Side-chain preferences at a nanobody interface with a PqqD family protein

The surface of the PqqD family protein covered by the starting nanobody has two parts: a group of strands with their adjoining loops, and a largely nonpolar face formed by neighbouring helices. The binder's CDR2 lies against the first, while its CDR3 runs along a strand and onto the helices. All structures and binding outcomes described here are computed rather than measured.

Target sequence: MRIKEGFTLLNVCGESIVVAEGETNIDFNNILSLSESACFLWENIKDKDFTVDTLASLLTNEYEVTYEVAKNDAQVFINHLQDMKIII

Starting nanobody sequence: EVQLQASGGGLVQPGGSLRLSCAASGIIVSDNLMSWYRQAPGKQREVVATILKSGATYYQDSVEGRFTISRDMAKNTVYLQMNSLKPEDTAVYFCNAQVTDYLIAIYWGQGTQVTVSS

Backbone model:
């Protein structure tokens, strides 16, 4: 899996959001609000291919969570990215 | 359990107005990113308006100046005021919430039909 080109992470008044880039400006047609942990995942995968296990390993290395919990949470995150058409 | 209940759709003539309501339970509307989406027949679902936790608002270009997203903290409700309606605004409209307590959780309301026809 891979994040599509043209999506960028912005901080707006303390809120982290992912938006698509338009022709001349930021395109707010698909806005995804990210938590701190989701921002950590985003920054580590935005330029490369990844799997559910890639995300699970990132979470277990950074947070005090079991691999089973991390894998379940990573799958939910991926499902949301798919629903928003952000990944290929 | 998070629930979003959208209402206020209907049939209206071109140039008319409607106000959509999205009553939320299980979340507080000011603590989460709230959006209105729409889906016209044969088209992909698209975002129409978004209100951030801060209260900042963003609109699709085709509706800016005609539509206004707002929220009422006392009723825990998000509104979409739609003015100067056009036939191209005909769609099913959906309320959406993005909850960021851990990674993310996305919730959808049931759609409400808006039809703009002479």
């Amino acid at each position: 899996m891979r994040i599509k080109e043209g999506f960028t992470l912005l901080n707006v008044c303390g809120e982290s959001i992912v938006v698509a880039e338009g022709e001349t400006n930021i395109d707010f047609n698909n806005i995804l609000s990210l938590s701190e942990s989701a921002c950590f995942l985003w920054e580590n995968i935005k330029d490369k291919d990844f799997t559910v296990d890639t995300l699970a390993s990132l979470l277990t290395n950074e947070y005090e969570v079991t691999y089973e919990v991390a894998k379940n949470d990573a799958q939910v995150f991926i499902n949301h990215l798919q629903d928003m058409k952000i990944i290929i | 359990e998070v629930q979003l209940q959208a209402s206020g759709g209907g049939l209206v003539q071109p140039g008319g107005s409607l106000r959509l309501s999205c009553a939320a339970s299980g979340i507080i509307v000011s603590d989460n990113l709230m959006s209105w989406y729409r889906q016209a027949p044969g088209k992909q679902r698209e975002v129409v308006a978004t209100i951030l936790k801060s209260g900042a608002t963003y609109y699709q270009d085709s509706v800016e100046g005609r539509f206004t997203i707002s929220r009422d903290m006392a009723k825990n409700t998000v509104y979409l005021q739609m003015n100067s309606l056009k036939p191209e605004d005909t769609a099913v409209y959906f309320c959406n919430a993005q909850v960021t307590d851990y990674l993310i959780a996305i919730y959808w309301g049931q759609g409400t039909q808006v039809t703009v026809s002479s």

Numbering is sequential along each chain and follows no antibody scheme. Mutations are always in the binder, and residues of the PqqD protein are marked as the target's. Each variant is built on, and compared with, the best design so far, called the reference.

1. I104Y replaces a CDR3 isoleucine that packs against target L32, L34, F77 and H80 and forms a backbone hydrogen bond to H80. The predicted affinity declines, and the starting design remains the reference. The variant cannot be placed reliably on the target, so its contacts are unknown. Tyrosine may be too large for this enclosed site.

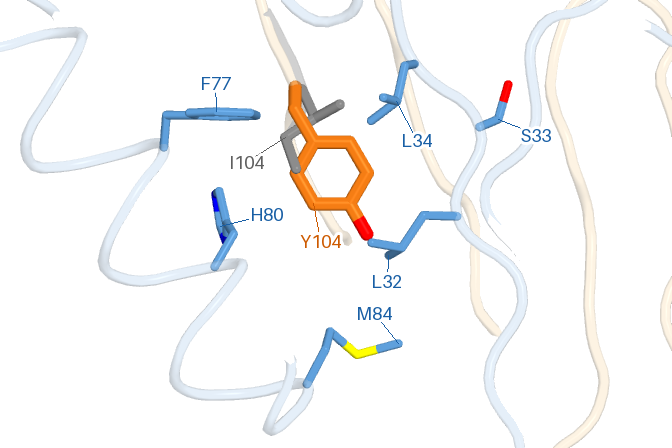
I104Y beside target L32, L34, F77 and H80, with the old side chain gray, the new one orange and target residues blue. Throughout, dashed lines are the polar contacts of just the one model drawn; only those that persist from model to model count as bonds in the text.

2. I106K alters a CDR3 residue resting on target H80 and M84. The modelled complex appears less stable than the reference, and the mutation is dropped. No dependable binding geometry emerges. A plausible reason is the cost of removing a charged amine from water at a largely nonpolar contact.

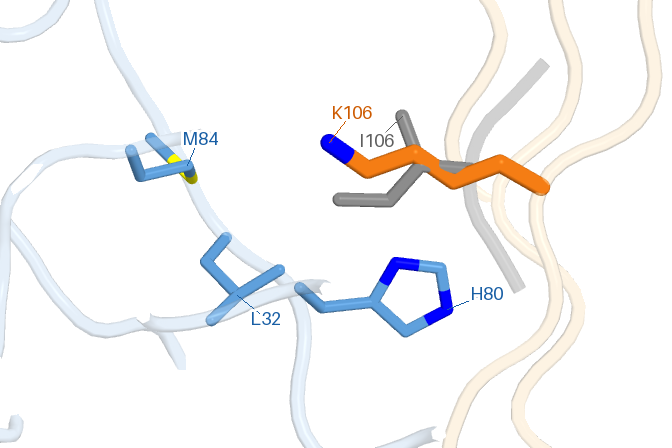
I106K with target L32, H80 and M84.

3. L52F enlarges a CDR2 residue that touches target V12 and E15. Predicted engagement of the target is essentially unchanged, so leucine stays. The ring adds target I17, but T50 loses target I31 and L103 loses target F77. The site seems to accept a larger hydrophobic group without rewarding it.

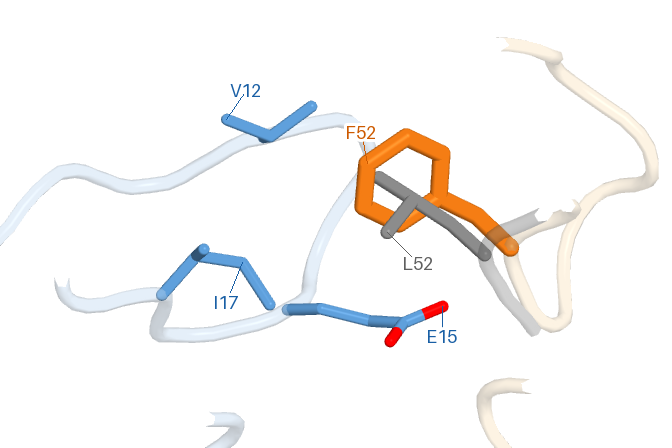
L52F with target V12, E15 and I17.

4. I104L/I106F changes both CDR3 isoleucines, which together cover target L32, L34, F77, H80 and M84. The computed affinity holds steady, and neither mutation is kept. L104 gives up target L34 and F77, while F106 adds target L32, so losses and gains may offset each other.

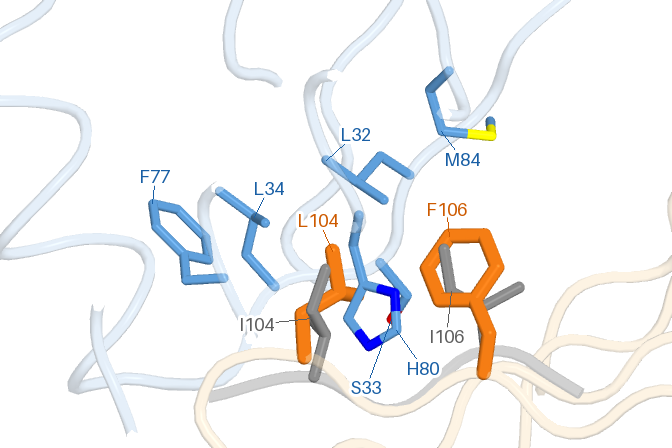
I104L/I106F with target L32, L34, F77, H80 and M84.

5. Y102F removes the hydroxyl from a CDR3 tyrosine that packs against and hydrogen-bonds to target D73, with a backbone bond to target S35. The complex is predicted to be more stable, and this variant becomes the reference. F102 packs against target S37, L59 and Y63, and its backbone bonds to both S35 and S37 of the target. Without a hydroxyl to satisfy, the ring can probably settle into a more hydrophobic position, worth more than the lost hydrogen bond.

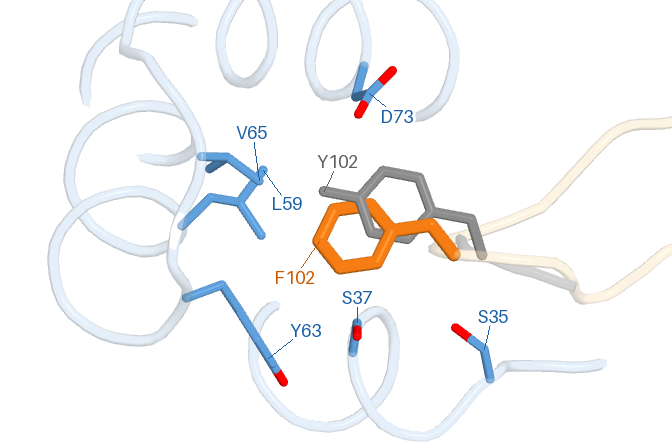
Y102F with target S37, L59, Y63 and D73.

6. A105L extends a CDR3 alanine that only grazes target H80. Predicted engagement improves, and the mutation is carried forward. The leucine itself merely brushes target V76 and H80, so its contacts do not explain the gain. The loop may have shifted: I104 trades packing on target H80 for target S33, and I106 gains a backbone hydrogen bond to target H80.

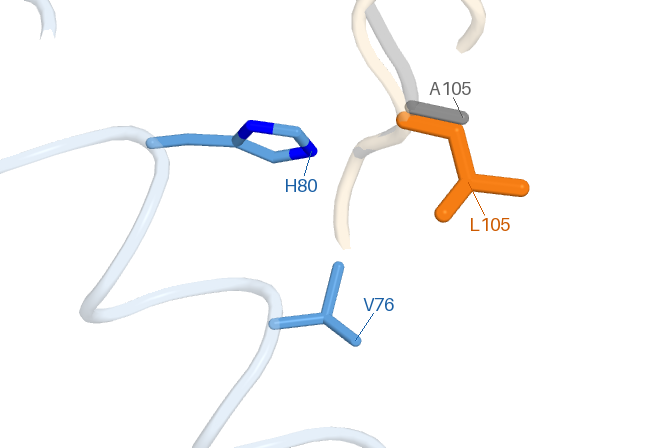
A105L with target V76 and H80.

7. L33M/Y58F combines changes in CDR1, where leucine touches target I31 and S33, and CDR2, where tyrosine lies on target F28. The predicted affinity improves, and both enter the reference. M33 adds target L32, and F58 moves to target V12 and I17. In the framework, Y37 and V47 gain hydrogen bonds to the backbone of target I31 and N29, respectively, and R45 forms a salt bridge with target D83. The whole binder may sit more closely, but neither mutation can be credited separately.

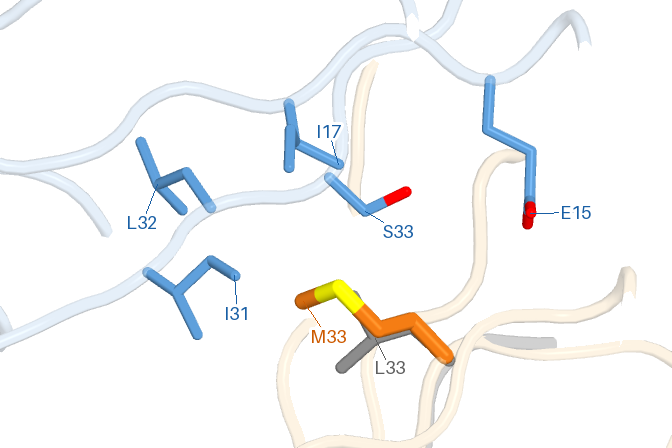
L33M with target I31, L32 and S33.

8. I28T/T50A changes a CDR1 residue with no lasting target contact and a CDR2 threonine that touches target I31. The modelled complex appears about as stable as the reference, which is retained. T28 makes no lasting contact either, A50 still meets target I31, and L52 gains target I17. A methyl group seems sufficient at position 50.

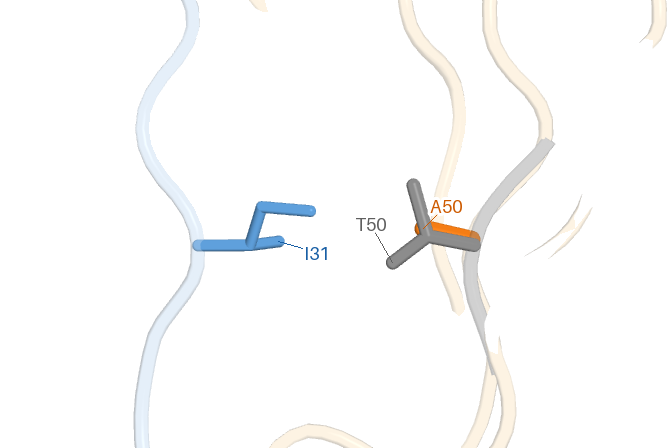
T50A with target I31.

9. T50A/I104T pairs the same mutation beside target I31 with replacement of the isoleucine now packed against target L32, S33 and F77. Predicted engagement improves, and the pair is adopted. T104 keeps target F77 and hydrogen-bonds to the backbone of target S33 and S35, although L103 loses its own backbone bond to that S35. Threonine is branched like isoleucine, but its hydroxyl can satisfy exposed backbone groups. The preceding variant suggests that I104T is the main contributor, though neither mutation is tested alone.

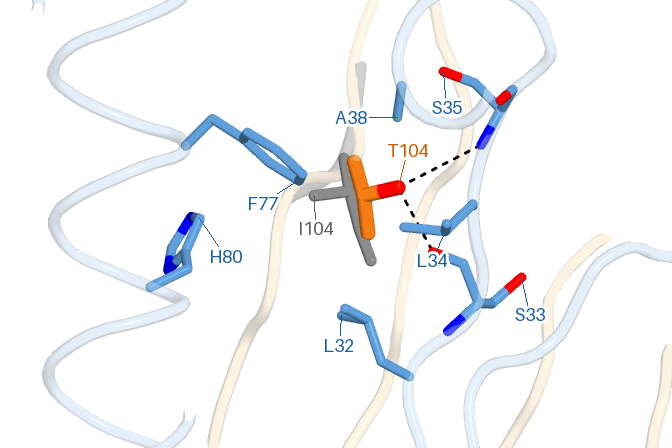
I104T with target L32, S33, S35 and F77.

10. A56S/L103F alters a CDR2 alanine at the fringe of target V12 and a CDR3 leucine surrounded by target S37, A38, L41, L59, D73 and F77. The computed affinity declines steeply, and the pair is discarded. S56 remains peripheral and F103 touches the same residues as leucine, but F102 loses target L59 and V65, and T104 loses target F77. The larger ring may displace its neighbours, although A56S could also contribute.

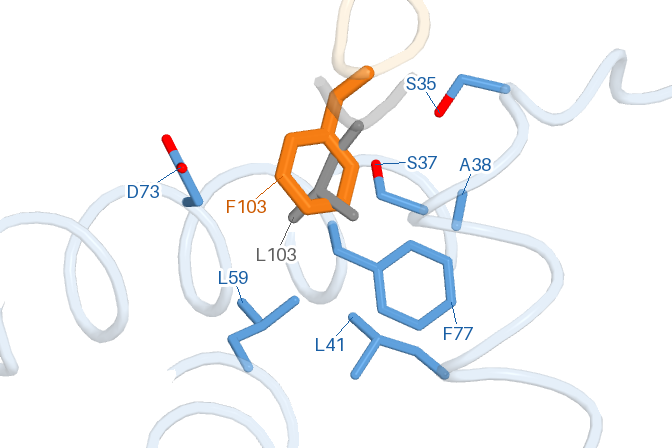
L103F with target S37, A38, L41, L59, D73 and F77.

11. L52Q places an amide where leucine now packs against target V12, E15 and I17. The predicted complex is less stable than the reference, so leucine is kept. Q52 hydrogen-bonds to the backbone of target V12 but no longer reaches target I17. As phenylalanine is tolerated here, hydrophobic coverage probably matters more than an added polar bond.

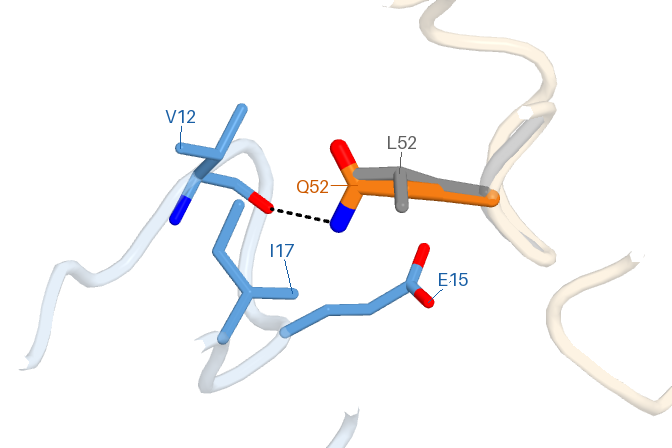
L52Q with target V12, E15 and I17.

12. A50S/F102Y adds hydroxyls to the alanine on target I31 and the ring contacting target S37, L59, Y63, V65 and D73. Predicted engagement suffers a large loss, and the reference stands. S50 retains its contact, whereas Y102 loses target L59, Y63 and V65. This mirrors variant 5 and implicates the tyrosine, without excluding a cost from A50S.

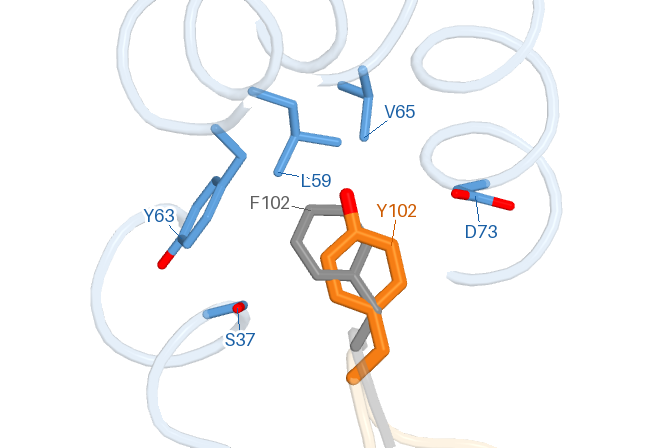
F102Y with target S37, L59, Y63, V65 and D73.

13. L103I moves the branch point of the leucine lodged between the target's helices, against S37, A38, L41, L59, D73 and F77. The predicted affinity falls sharply, and the mutation is set aside. I103 keeps only target A38 and F77, and T104 loses its packing on that F77. Since the two isomers have similar hydrophobicity, the site appears to select for shape, with leucine's more distant branch reaching further in.

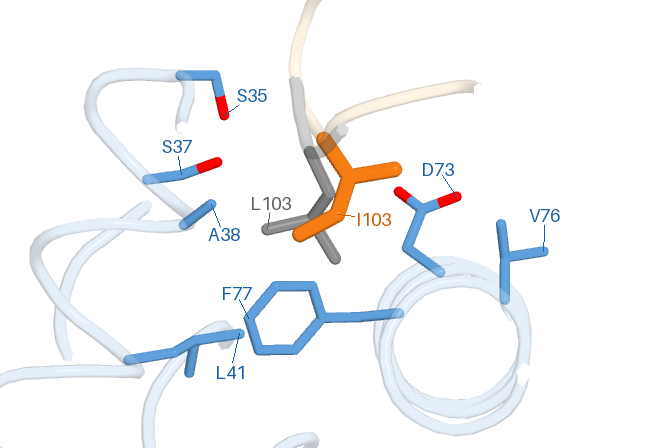
L103I with target S37, A38, L41, D73 and F77.

14. L52S/F58Y makes two CDR2 residues more polar: the leucine on target V12, E15 and I17, and the phenylalanine on target I17 and I31. The modelled complex appears less stable, and neither change is retained. S52 exchanges its packing for a hydrogen bond to target E15, while Y58 adds target F28. Binder D61 also approaches the like-charged target D27. Lost hydrophobic contact at position 52 would agree with variant 11, but the effects are not separated.

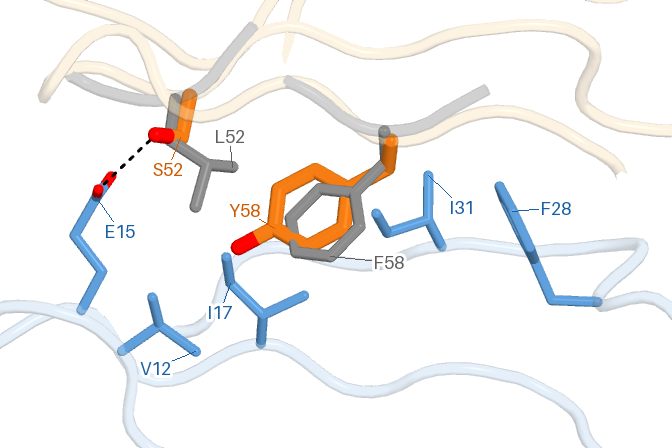
L52S/F58Y with target V12, E15, I17, F28 and I31.

15. Q98A/I106M changes a CDR3 glutamine that packs on target L32 and hydrogen-bonds to the backbone of target I31 and S33, together with the isoleucine on target H80 and M84. Predicted engagement is much poorer, leaving the reference unchanged. M106 preserves its contacts and adds target L32, but A98 only skims target S33, and S54 loses its bonds to target E15. Removal of the glutamine's hydrogen bonds is the likelier cause, though it is not isolated.

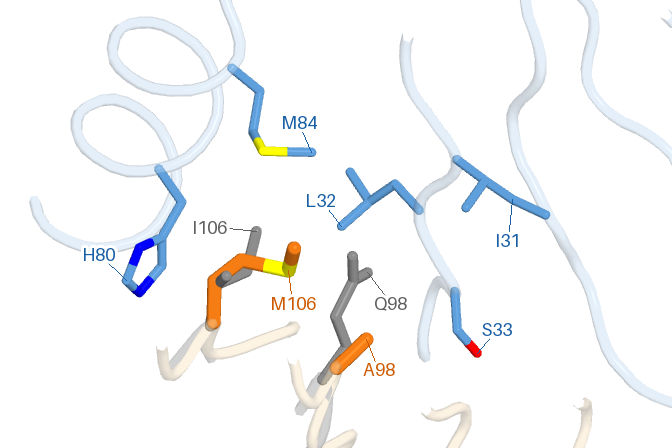
Q98A/I106M with target I31, L32, S33, H80 and M84.

16. T100V/F102G replaces a CDR3 threonine lying along target S33, L34 and S35, and the ring reaching target L59, Y63 and V65. The computed affinity drops markedly, and the pair is not kept. V100 preserves the threonine's contacts, while G102 is left with marginal contact to target S35 and S37. Lost aromatic packing and a more flexible loop are plausible explanations.

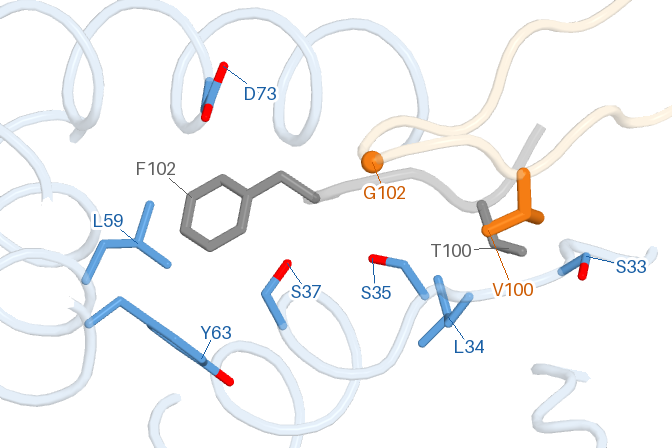
T100V/F102G with target S33, L34, S35, L59 and Y63.

17. L52R/K53I changes the leucine on target V12, E15 and I17 and the adjacent lysine, which packs against target E15 and bonds to it through the backbone. The complex is predicted to be far less stable, so the reference is retained. No reliable pose is obtained. Putting a charge on the hydrophobic patch and removing one beside the glutamate could each be costly.

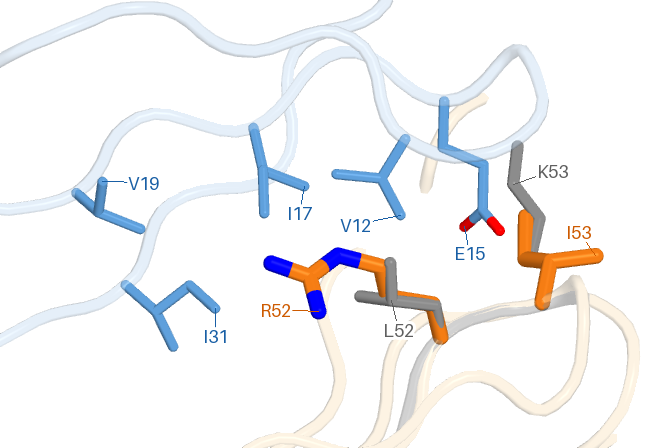
L52R/K53I, laid onto the reference's pose, with target V12, E15 and I17.

18. D101R/L103F reverses the charge of a CDR3 residue that just brushes target S35 and enlarges the leucine beside target A38, L41 and F77. Predicted engagement shows a large loss, and both mutations are dropped. R101 stays marginal, and F103 lacks the contacts with target A38 and L41. F102 and T104 lose the same packing as in variant 10, which points to the shared L103F, although the charge reversal may add to the loss.

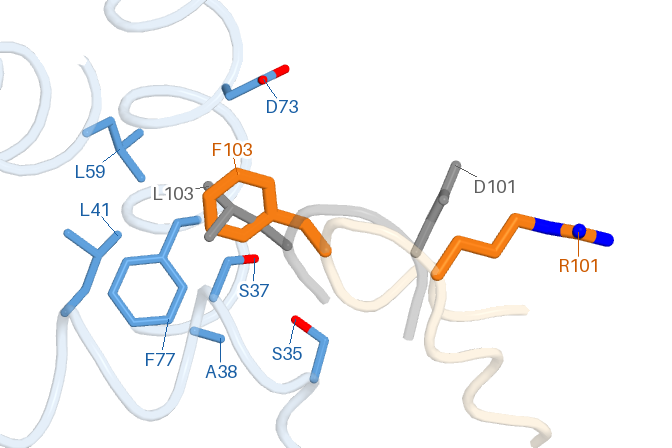
D101R/L103F with target S35, A38, L41, L59 and F77.

19. K53R/F102G changes the lysine against target E15 and the ring contacting target S37, L59, Y63, V65 and D73. The predicted affinity declines steeply, and the reference stays. R53 gains a salt bridge with target E15, and G102 keeps its backbone hydrogen bonds but has no side chain to pack. Read with variant 16, this suggests that the ring matters more than these polar interactions.

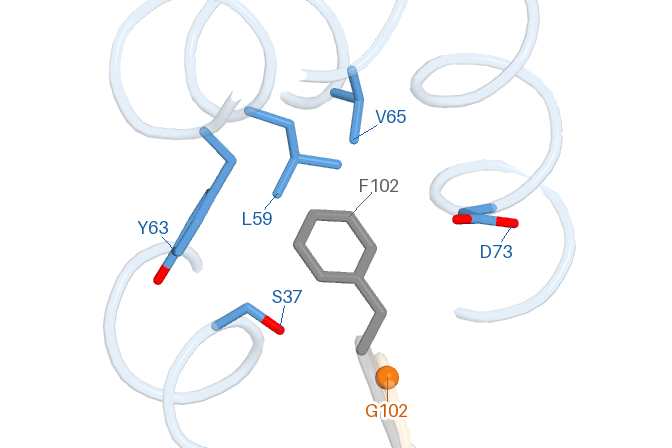
F102G with target S37, L59, Y63, V65 and D73.

The best design overall is variant 9, which carries L33M/T50A/Y58F/Y102F/I104T/A105L. It is predicted to bind far better than the starting nanobody, with a confidently modelled interface.

Final nanobody sequence: EVQLQASGGGLVQPGGSLRLSCAASGIIVSDNMMSWYRQAPGKQREVVAAILKSGATFYQDSVEGRFTISRDMAKNTVYLQMNSLKPEDTAVYFCNAQVTDFLTLIYWGQGTQVTVSS

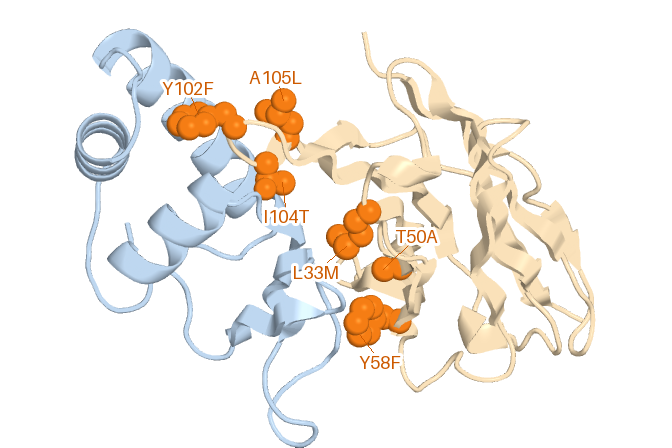
The final complex, with the target pale blue, the binder pale orange and side chains that differ from the start as orange spheres.

The predictions favor a binder whose CDR3 fits the target's helices closely. Position 102 is best served by phenylalanine against target L59, Y63 and V65, and position 103 by leucine against target A38, L41 and F77. Position 106 suits a hydrophobic side chain on target H80 and M84. Leucine is preferred to alanine at 105, despite making little direct contact.

Along the target's I31 to S35 segment, the favored polar side chains are those that hydrogen-bond to its backbone, Q98 and T104, though the evidence comes from paired mutations. In CDR2, position 52 calls for leucine or phenylalanine over target V12 and I17, while a small residue suffices at 50. M33 and F58, favored as a pair, add nonpolar cover around target I31.

The predictions argue against tyrosine or glycine at 102, isoleucine or phenylalanine at 103, tyrosine at 104, lysine at 106, polar or charged residues at 52, and probably against shortening Q98. On this target, an added hydrogen bond or salt bridge is not expected to compensate for the loss of well-fitted hydrophobic packing at positions 52 and 102.